# Residue replacements in a nanobody designed against Gar1

The target was the H/ACA RNA-protein complex protein Gar1 from Caldisphaera.

Target sequence: MYNKKGEVLLPVPSNKKLELLGKPRNIIFNYILVNIENKGLKLKINSNVYDSKFNLIGKISDIIGNVNKPYAVVKLSKDKINMNDVFFVEVKRYWNRYHKR

Starting nanobody, numbered sequentially along the chain: DVQLQESGGGSVQAGGSLTLSCTASGLTDSNNFMGWYRQAPGKERELIATISDDRNKYYKDSVQGRFIITRDNTGDNTKSTVTLQMNRLKPEDTAVYYCNTRRSPGARQTWGQGTRVTVSS

The predicted pose of the binder on its target:
Amino acid sequence: MYNKKGEVLLPVPSNKKLELLGKPRNIIFNYILVNIENKGLKLKINSNVYDSKFNLIGKISDIIGNVNKPYAVVKLSKDKINMNDVFFVEVKRYWNRYHKR
Amino acid sequence: DVQLQESGGGSVQAGGSLTLSCTASGLTDSNNFMGWYRQAPGKERELIATISDDRNKYYKDSVQGRFIITRDNTGDNTKSTVTLQMNRLKPEDTAVYYCNTRRSPGARQTWGQGTRVTVSS
């Protein structure tokens, strides 16, 4: 499936899942800082980030802050962001063993 | 083949309480996200609460402290019941409430049929 620019719409592999990332804090140019509100979340650079309507908003660019209050830096792929929203991030599923029961 | 069954809606006076329930069946390990959305007349559907399979919760600020989401999975993880306890209801909580589950971004998501909540002044 392709958009109007011929770009491949991102497929979602079966081994991936959506996890809560957190609420936006600041926008600086084309980046947004997001509070990491999901304890134990294992973030990777370039993971896709989605809004609450599941639209792609960008990718993880960096993880900053201290170990007790980390922030995700998201490089935005769209211009308009609802700062009253909450964001979700795509992570690998097979590392989450405790929900099997 | 995920199926969602919602219940618990209705009419209540401001300050009252209602409990919404959503039973999901046909789940796989891939359906780790369950949530409640609502849509007031003339407004877009908005996410108000989520709960993951490991019980991480999110609440929209307008419902934080008033709404409580909980989740109970069967032992084989093919069924889940998600409950939204709504306390201290306000007229602005009037909406159709939808249960939702989704395997992953871009994948087909499953919505409930909607349950109407009306809060009178």

All complexes were computer models, and all binding outcomes were predicted from them rather than measured.

## Round 1: p.Phe33Tyr and p.Asp54Ser

In the starting nanobody, the first incumbent, Phe33 of CDR1 rested against target Phe54 and Phe88, while Asp54 of CDR2 lay near the similarly charged target Glu19. With tyrosine and serine in their places, predicted binding was reduced. The variant had no reliable pose to explain why, and it was discarded.

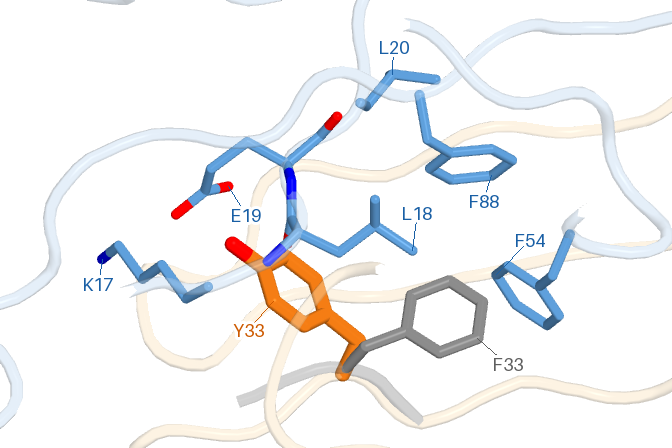
The p.Phe33Tyr replacement overlaid on the earlier pose, with the old side chain gray, the new one orange and target residues, including Phe54 and Phe88, blue. The close-ups each come from a single predicted structure, whose polar contacts are dashed; the text follows the consensus of the predictions, so the two can differ.

## Round 2: p.Asn31Tyr and p.Tyr58Phe

Binder Asn31 in CDR1 had no stable contact, whereas Tyr58 in CDR2 lay against target Leu20, Lys23 and Val86. The variant was predicted to bind worse than the incumbent. Its placement was uncertain, and the added ring could not be assessed apart from the lost hydroxyl.

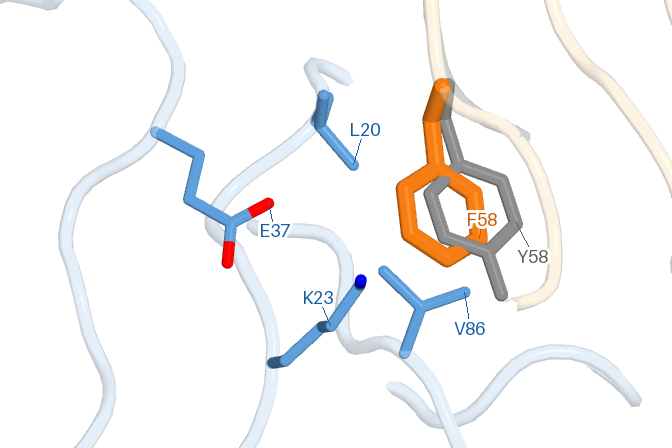
The p.Tyr58Phe replacement on the earlier pose, beside target Leu20, Lys23 and Val86.

## Round 3: p.Asn56Asp

Binder Asn56 in CDR2 formed a hydrogen bond with target Asn38. Aspartate reduced predicted binding, so the incumbent stayed. No dependable pose emerged, but losing the amide's hydrogen-bond donor or adding a negative charge may have been responsible.

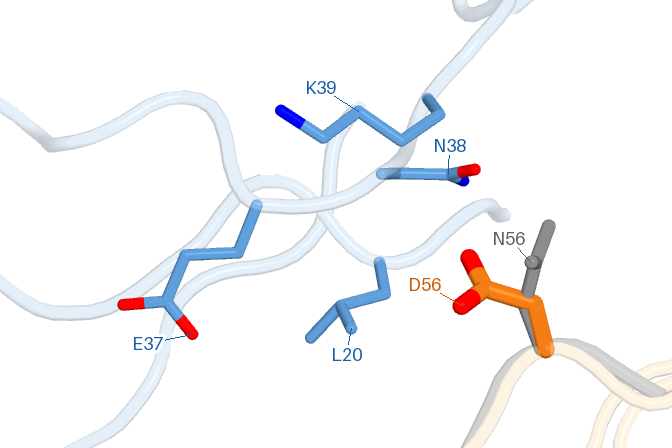
The p.Asn56Asp replacement on the earlier pose, near target Glu37, Asn38 and Lys39.

## Round 4: p.Asp54Val and p.Arg102Lys

Binder Asp54 sat near target Glu19, and Arg102 in CDR3 leaned on target Phe54. Valine and lysine together lowered predicted binding relative to the incumbent. The complex was too uncertain to implicate either replacement.

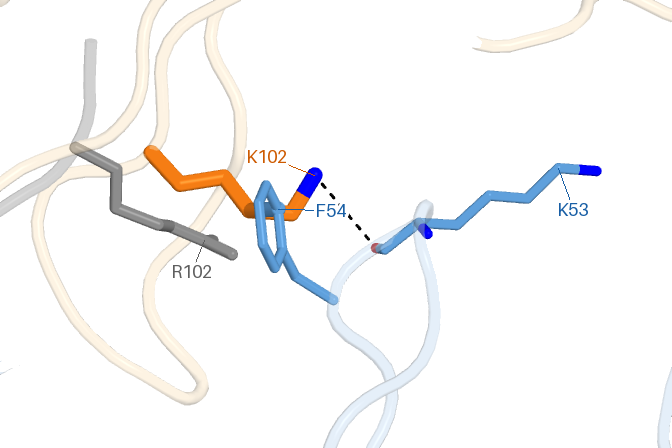
The p.Arg102Lys replacement beside target Lys53 and Phe54.

## Round 5: p.Asp53His and p.Tyr58Ser

In CDR2, Asp53 grazed target Arg93, and Tyr58 covered target Leu20, Lys23 and Val86. Predicted binding was reduced, and the incumbent was kept. Serine offers much less packing surface than tyrosine, but the accompanying histidine and an unreliable pose left that explanation tentative.

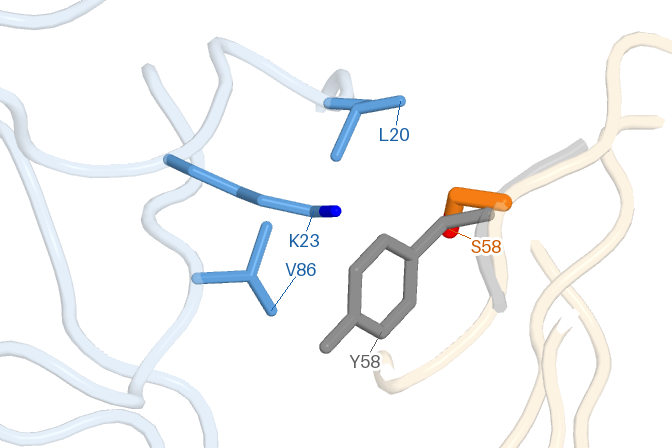
The p.Tyr58Ser replacement on the earlier pose, with target Leu20, Lys23 and Val86.

## Round 6: p.Tyr58His and p.Ser104Asn

Binder Tyr58 occupied the same target patch, while Ser104 in CDR3 brushed target Lys16. With histidine and asparagine, the nanobody was predicted to bind worse than the incumbent. It could not be placed confidently, so the cause remained open.

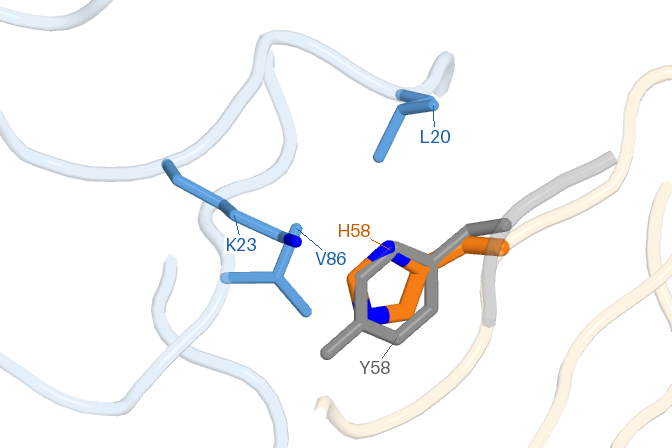
The p.Tyr58His replacement near target Leu20, Lys23 and Val86.

## Round 7: p.Arg102Phe and p.Ser104Ala

In CDR3, Arg102 contacted target Phe54, and Ser104 only just reached target Lys16. Predicted binding was improved, and this variant became the incumbent.

In a shifted pose, binder Phe102 met both Leu18 and Phe54 of the target. Binder Ala104 had no stable contact, and binder Pro105 left target Leu18. An aromatic ring plausibly suited this nonpolar surface better than a charged side chain, although this round did not separate the replacements.

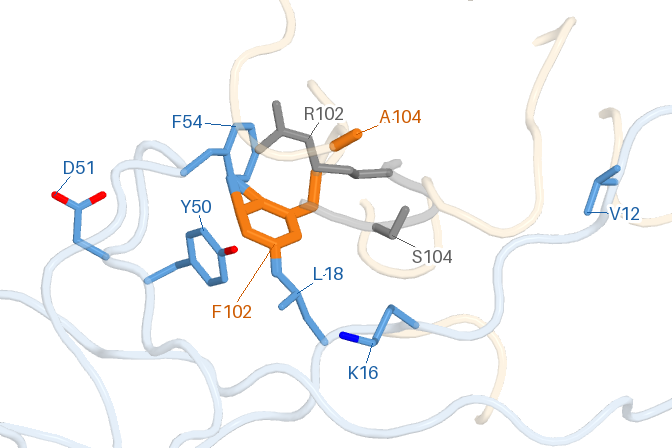
The p.Arg102Phe and p.Ser104Ala replacements with target Lys16, Leu18, Tyr50 and Phe54.

## Round 8: p.Tyr58Asp and p.Phe102Asn

Binder Tyr58 now rested on target Leu20 and Val86, and binder Phe102 on target Leu18 and Phe54. Replacing both greatly reduced predicted binding, and the incumbent stood. No trustworthy pose was obtained, but small polar residues were probably poor partners for these hydrophobic patches.

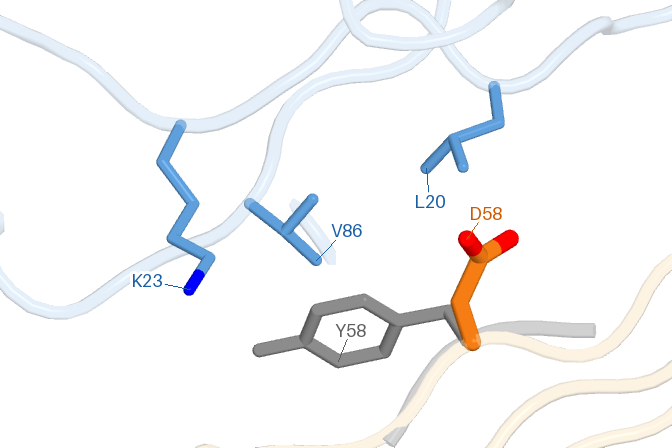
The p.Tyr58Asp replacement on the earlier pose, beside target Leu20, Lys23 and Val86.

## Round 9: p.Asp54Ser and p.Tyr58Ser

Binder Asp54 remained near target Glu19, with binder Tyr58 against target Leu20 and Val86. The double-serine variant was predicted to bind far worse than the incumbent. Its pose was unresolved, though lost packing may have outweighed any relief of charge repulsion.

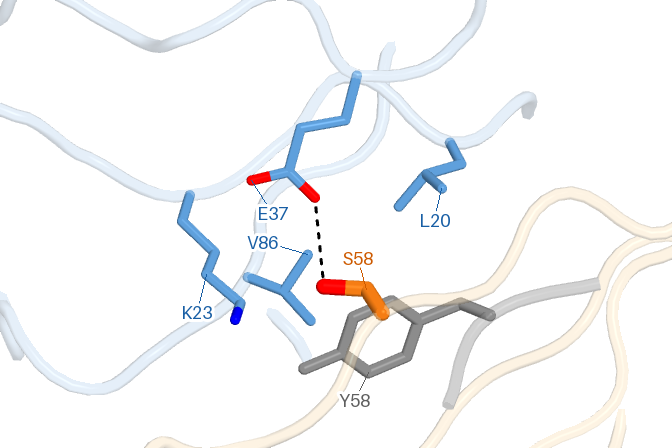
The p.Tyr58Ser replacement among target Leu20, Lys23, Glu37 and Val86.

## Round 10: p.Asp29Asn, p.Asp53Gln and p.Tyr58Leu

Asp29 in CDR1 lay against target Arg93 and hydrogen-bonded to it through the binder backbone. Binder Asp53 grazed that arginine, and binder Tyr58 contacted target Leu20 and Val86. Predicted binding fell sharply, leaving the incumbent in place. Without a reliable pose, the loss could not be traced to any one replacement.

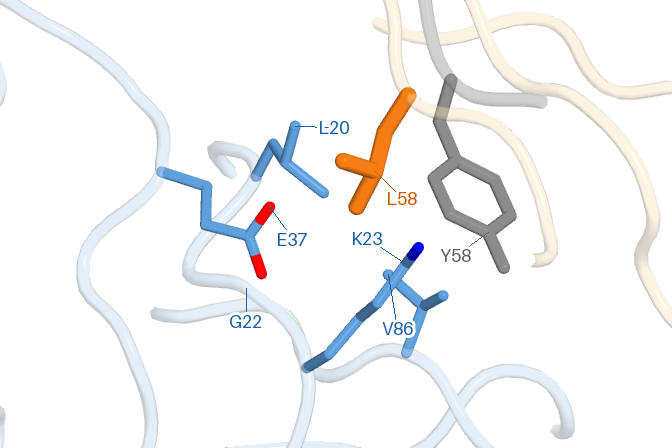
The p.Tyr58Leu replacement near target Leu20, Lys23 and Val86.

## Round 11: p.Phe33Tyr and p.Arg103Asp

Binder Phe33 now touched target Leu18, Glu19 and Phe88, while Arg103 in CDR3 had no consistent partner. The variant was predicted to bind better and took over as incumbent.

The pose moved. Binder Tyr33 lay against target Glu19, Leu20 and Phe88, hydrogen-bonding to Glu19 and the Leu20 backbone. Binder Tyr58 regained target Lys23, and binder Phe102 reached target Phe88. The new hydroxyl may have helped, as may the charge reversal against a lysine-rich target. Because p.Phe33Tyr had also appeared in the unfavorable pair of round 1, it could not be credited alone.

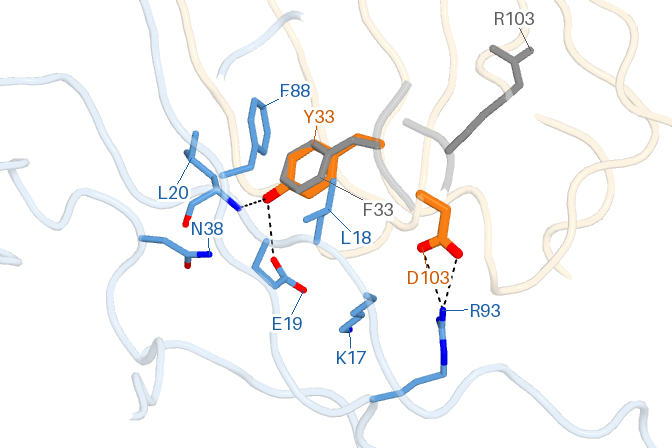
The p.Phe33Tyr and p.Arg103Asp replacements with target Leu18, Glu19, Leu20 and Phe88.

## Round 12: p.Thr28Val

Thr28 in CDR1 made no lasting contact with the target. Valine improved predicted binding and was carried forward. The pose shifted, but valine also lacked a stable partner, so direct contacts did not explain the gain.

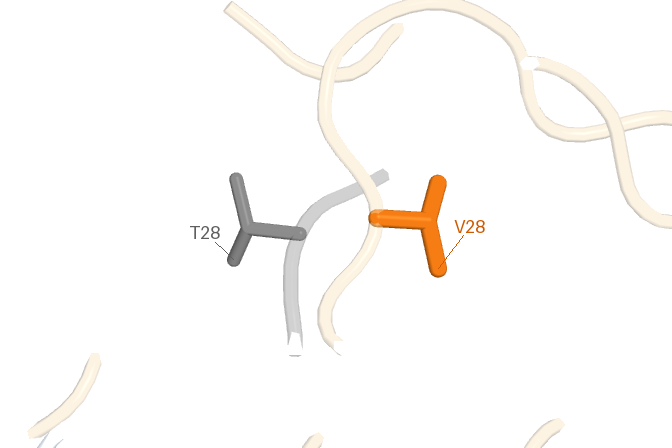
The p.Thr28Val replacement, with no target residue close enough to be drawn.

## Round 13: p.Asp29Phe

Binder Asp29 no longer touched the target consistently. With phenylalanine there, predicted binding was reduced, and the incumbent was retained. The ring found no stable partner, and binder Asp54 moved away from target Glu19. Leaving a hydrophobic group unpaired may have been costly, but the contacts gave no clear reason.

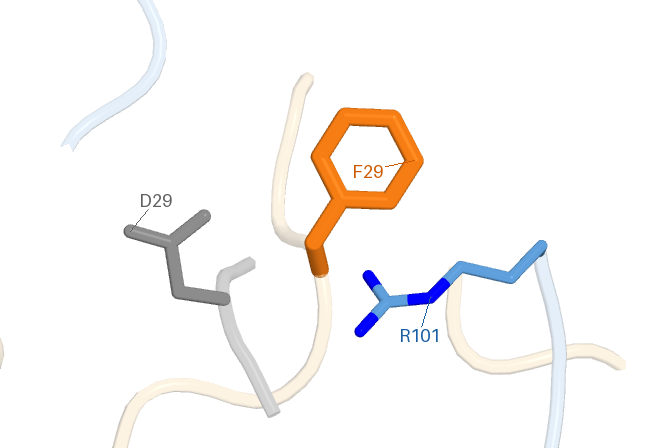
The p.Asp29Phe replacement near target Arg101, with the old binder laid onto the new pose.

## Round 14: p.Phe102Ser

Binder Phe102 sat against target Leu18, Phe54 and Phe88. The serine variant was predicted to bind far worse than the incumbent.

Serine kept only target Phe54. Binder Tyr33 lost its packing against target Leu20, binder Tyr58 left target Lys23, and a hydrogen bond between the backbones of binder Asp103 and target Leu18 disappeared. This single replacement suggested that the ring both covered the hydrophobic patch and supported the surrounding interface.

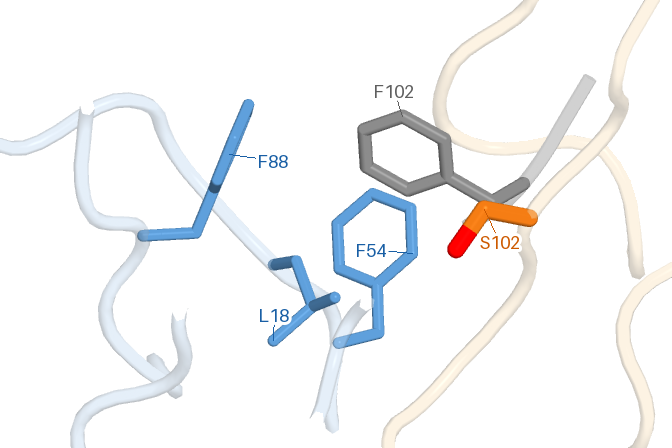
The p.Phe102Ser replacement beside target Leu18, Phe54 and Phe88.

## Round 15: p.Tyr58Trp and p.Asn100Ile

Binder Tyr58 contacted target Leu20, Lys23 and Val86, and Asn100 in CDR3 skimmed target Phe54. Predicted binding was greatly reduced, and neither replacement was kept.

Tryptophan retained target Leu20 and Val86 but not Lys23, isoleucine settled against target Phe54, and binder Asp54 moved away from target Glu19. These modest changes did not explain so large a loss.

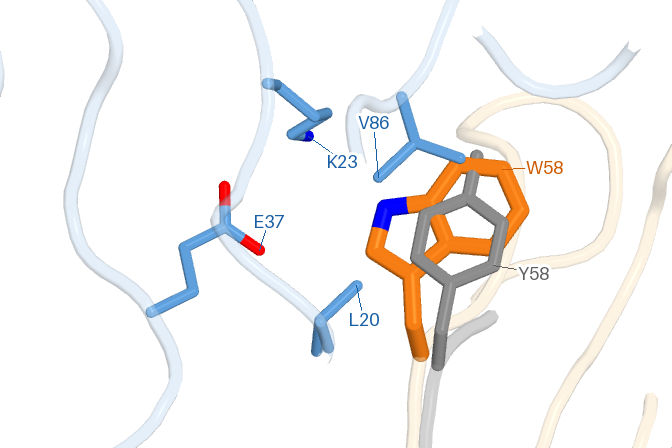
The p.Tyr58Trp replacement with target Leu20, Lys23, Glu37 and Val86.

## Round 16: p.Ala104Met

Binder Ala104 lightly touched target Ser14, Lys16, Lys17, Leu18 and Arg93. Methionine left predicted binding far below that of the incumbent.

It pressed against target Leu18 and Glu90 in an altered pose. Binder Asp54 gained a salt bridge to target Lys17, and binder Gln109 a hydrogen bond to the target Lys53 backbone. Binder Tyr33 gained target Leu18 but lost its Glu19 hydrogen bond and its packing against Glu19 and Leu20. The longer side chain may have crowded this site and forced a poorer overall fit.

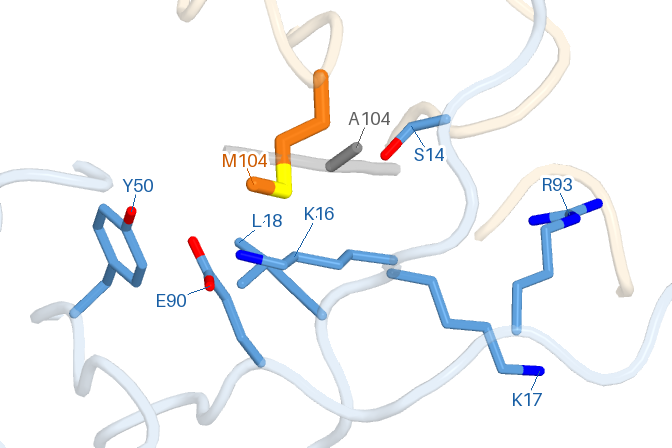
The p.Ala104Met replacement among target Lys16, Lys17, Leu18 and Glu90.

## Round 17: p.Asp29Phe, p.Asn31Ile and p.Ala107Gly

Binder Asn31 lay against target Lys17 and hydrogen-bonded to it, while Asp29 in CDR1 and Ala107 in CDR3 had no stable contacts. Together the replacements improved predicted binding, giving a new incumbent.

The pose shifted, with binder Phe29 on target Pro13, binder Ile31 grazing target Arg93 and binder Gly107 unengaged. Binder Ser30 gained packing with target Trp95 and a backbone hydrogen bond to target Arg93, and binder Asn32 met target Lys17. Binder Tyr33 lost the same contacts as in round 16, suggesting that they were dispensable. Since p.Asp29Phe alone had reduced predicted binding, its companions may have helped the ring find a partner.

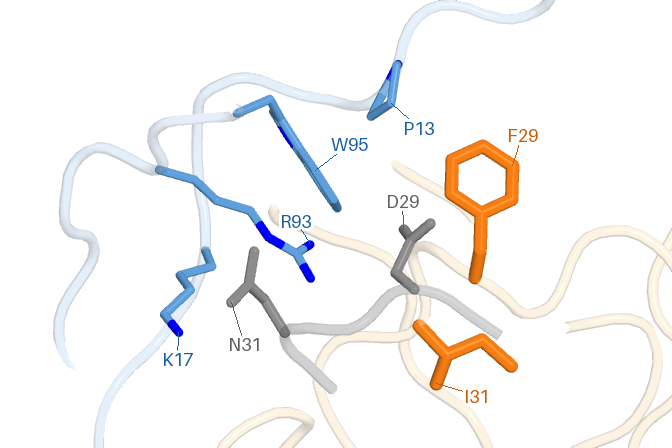
The p.Asp29Phe and p.Asn31Ile replacements with target Pro13, Lys17, Arg93 and Trp95.

## The resulting design and its interface

The round 17 variant was the best overall and was predicted to bind far better than the starting nanobody. It carried p.Thr28Val, p.Asp29Phe, p.Asn31Ile, p.Phe33Tyr, p.Arg102Phe, p.Arg103Asp, p.Ser104Ala and p.Ala107Gly.

Final sequence: DVQLQESGGGSVQAGGSLTLSCTASGLVFSINYMGWYRQAPGKERELIATISDDRNKYYKDSVQGRFIITRDNTGDNTKSTVTLQMNRLKPEDTAVYYCNTFDAPGGRQTWGQGTRVTVSS

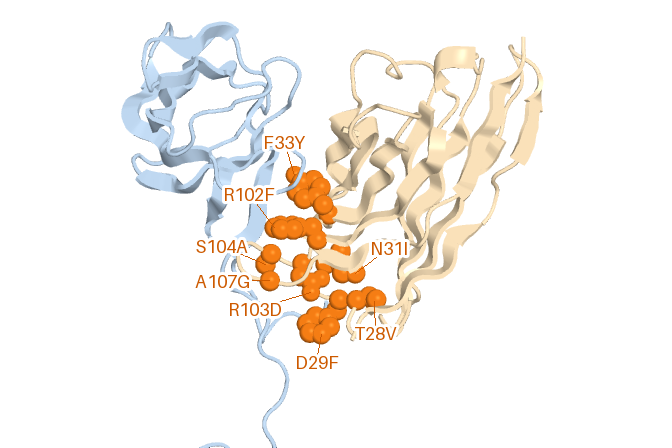
The whole final complex, with the target pale blue, the binder pale orange and side chains differing from the start as orange spheres.

The predictions favored aromatic coverage of target Leu18, Phe54 and Phe88, supplied by binder Phe102 and Tyr33, with binder Leu47 and Thr50 also meeting Phe88. The evidence was clearest for Phe102. Binder Tyr58, on target Val86, also appeared worth keeping: every variant that replaced it fared worse, although none changed it alone.

Polar contacts surrounded this core in the final model. Binder Glu44 paired with target Lys53, binder Asp61 with target Lys23, and binder Asp53 and Asp54 with target Lys17. Binder Asn32, Tyr33, Tyr37 and Gln109 hydrogen-bonded to the target backbone.

The predictions argued against serine at binder position 102, bulky methionine at 104, aspartate at 56 and phenylalanine at 29 introduced alone. They favored a binder with aromatic side chains at 33, 58 and 102, a small residue at 104, valine at 28 and acidic groups facing the target's lysines.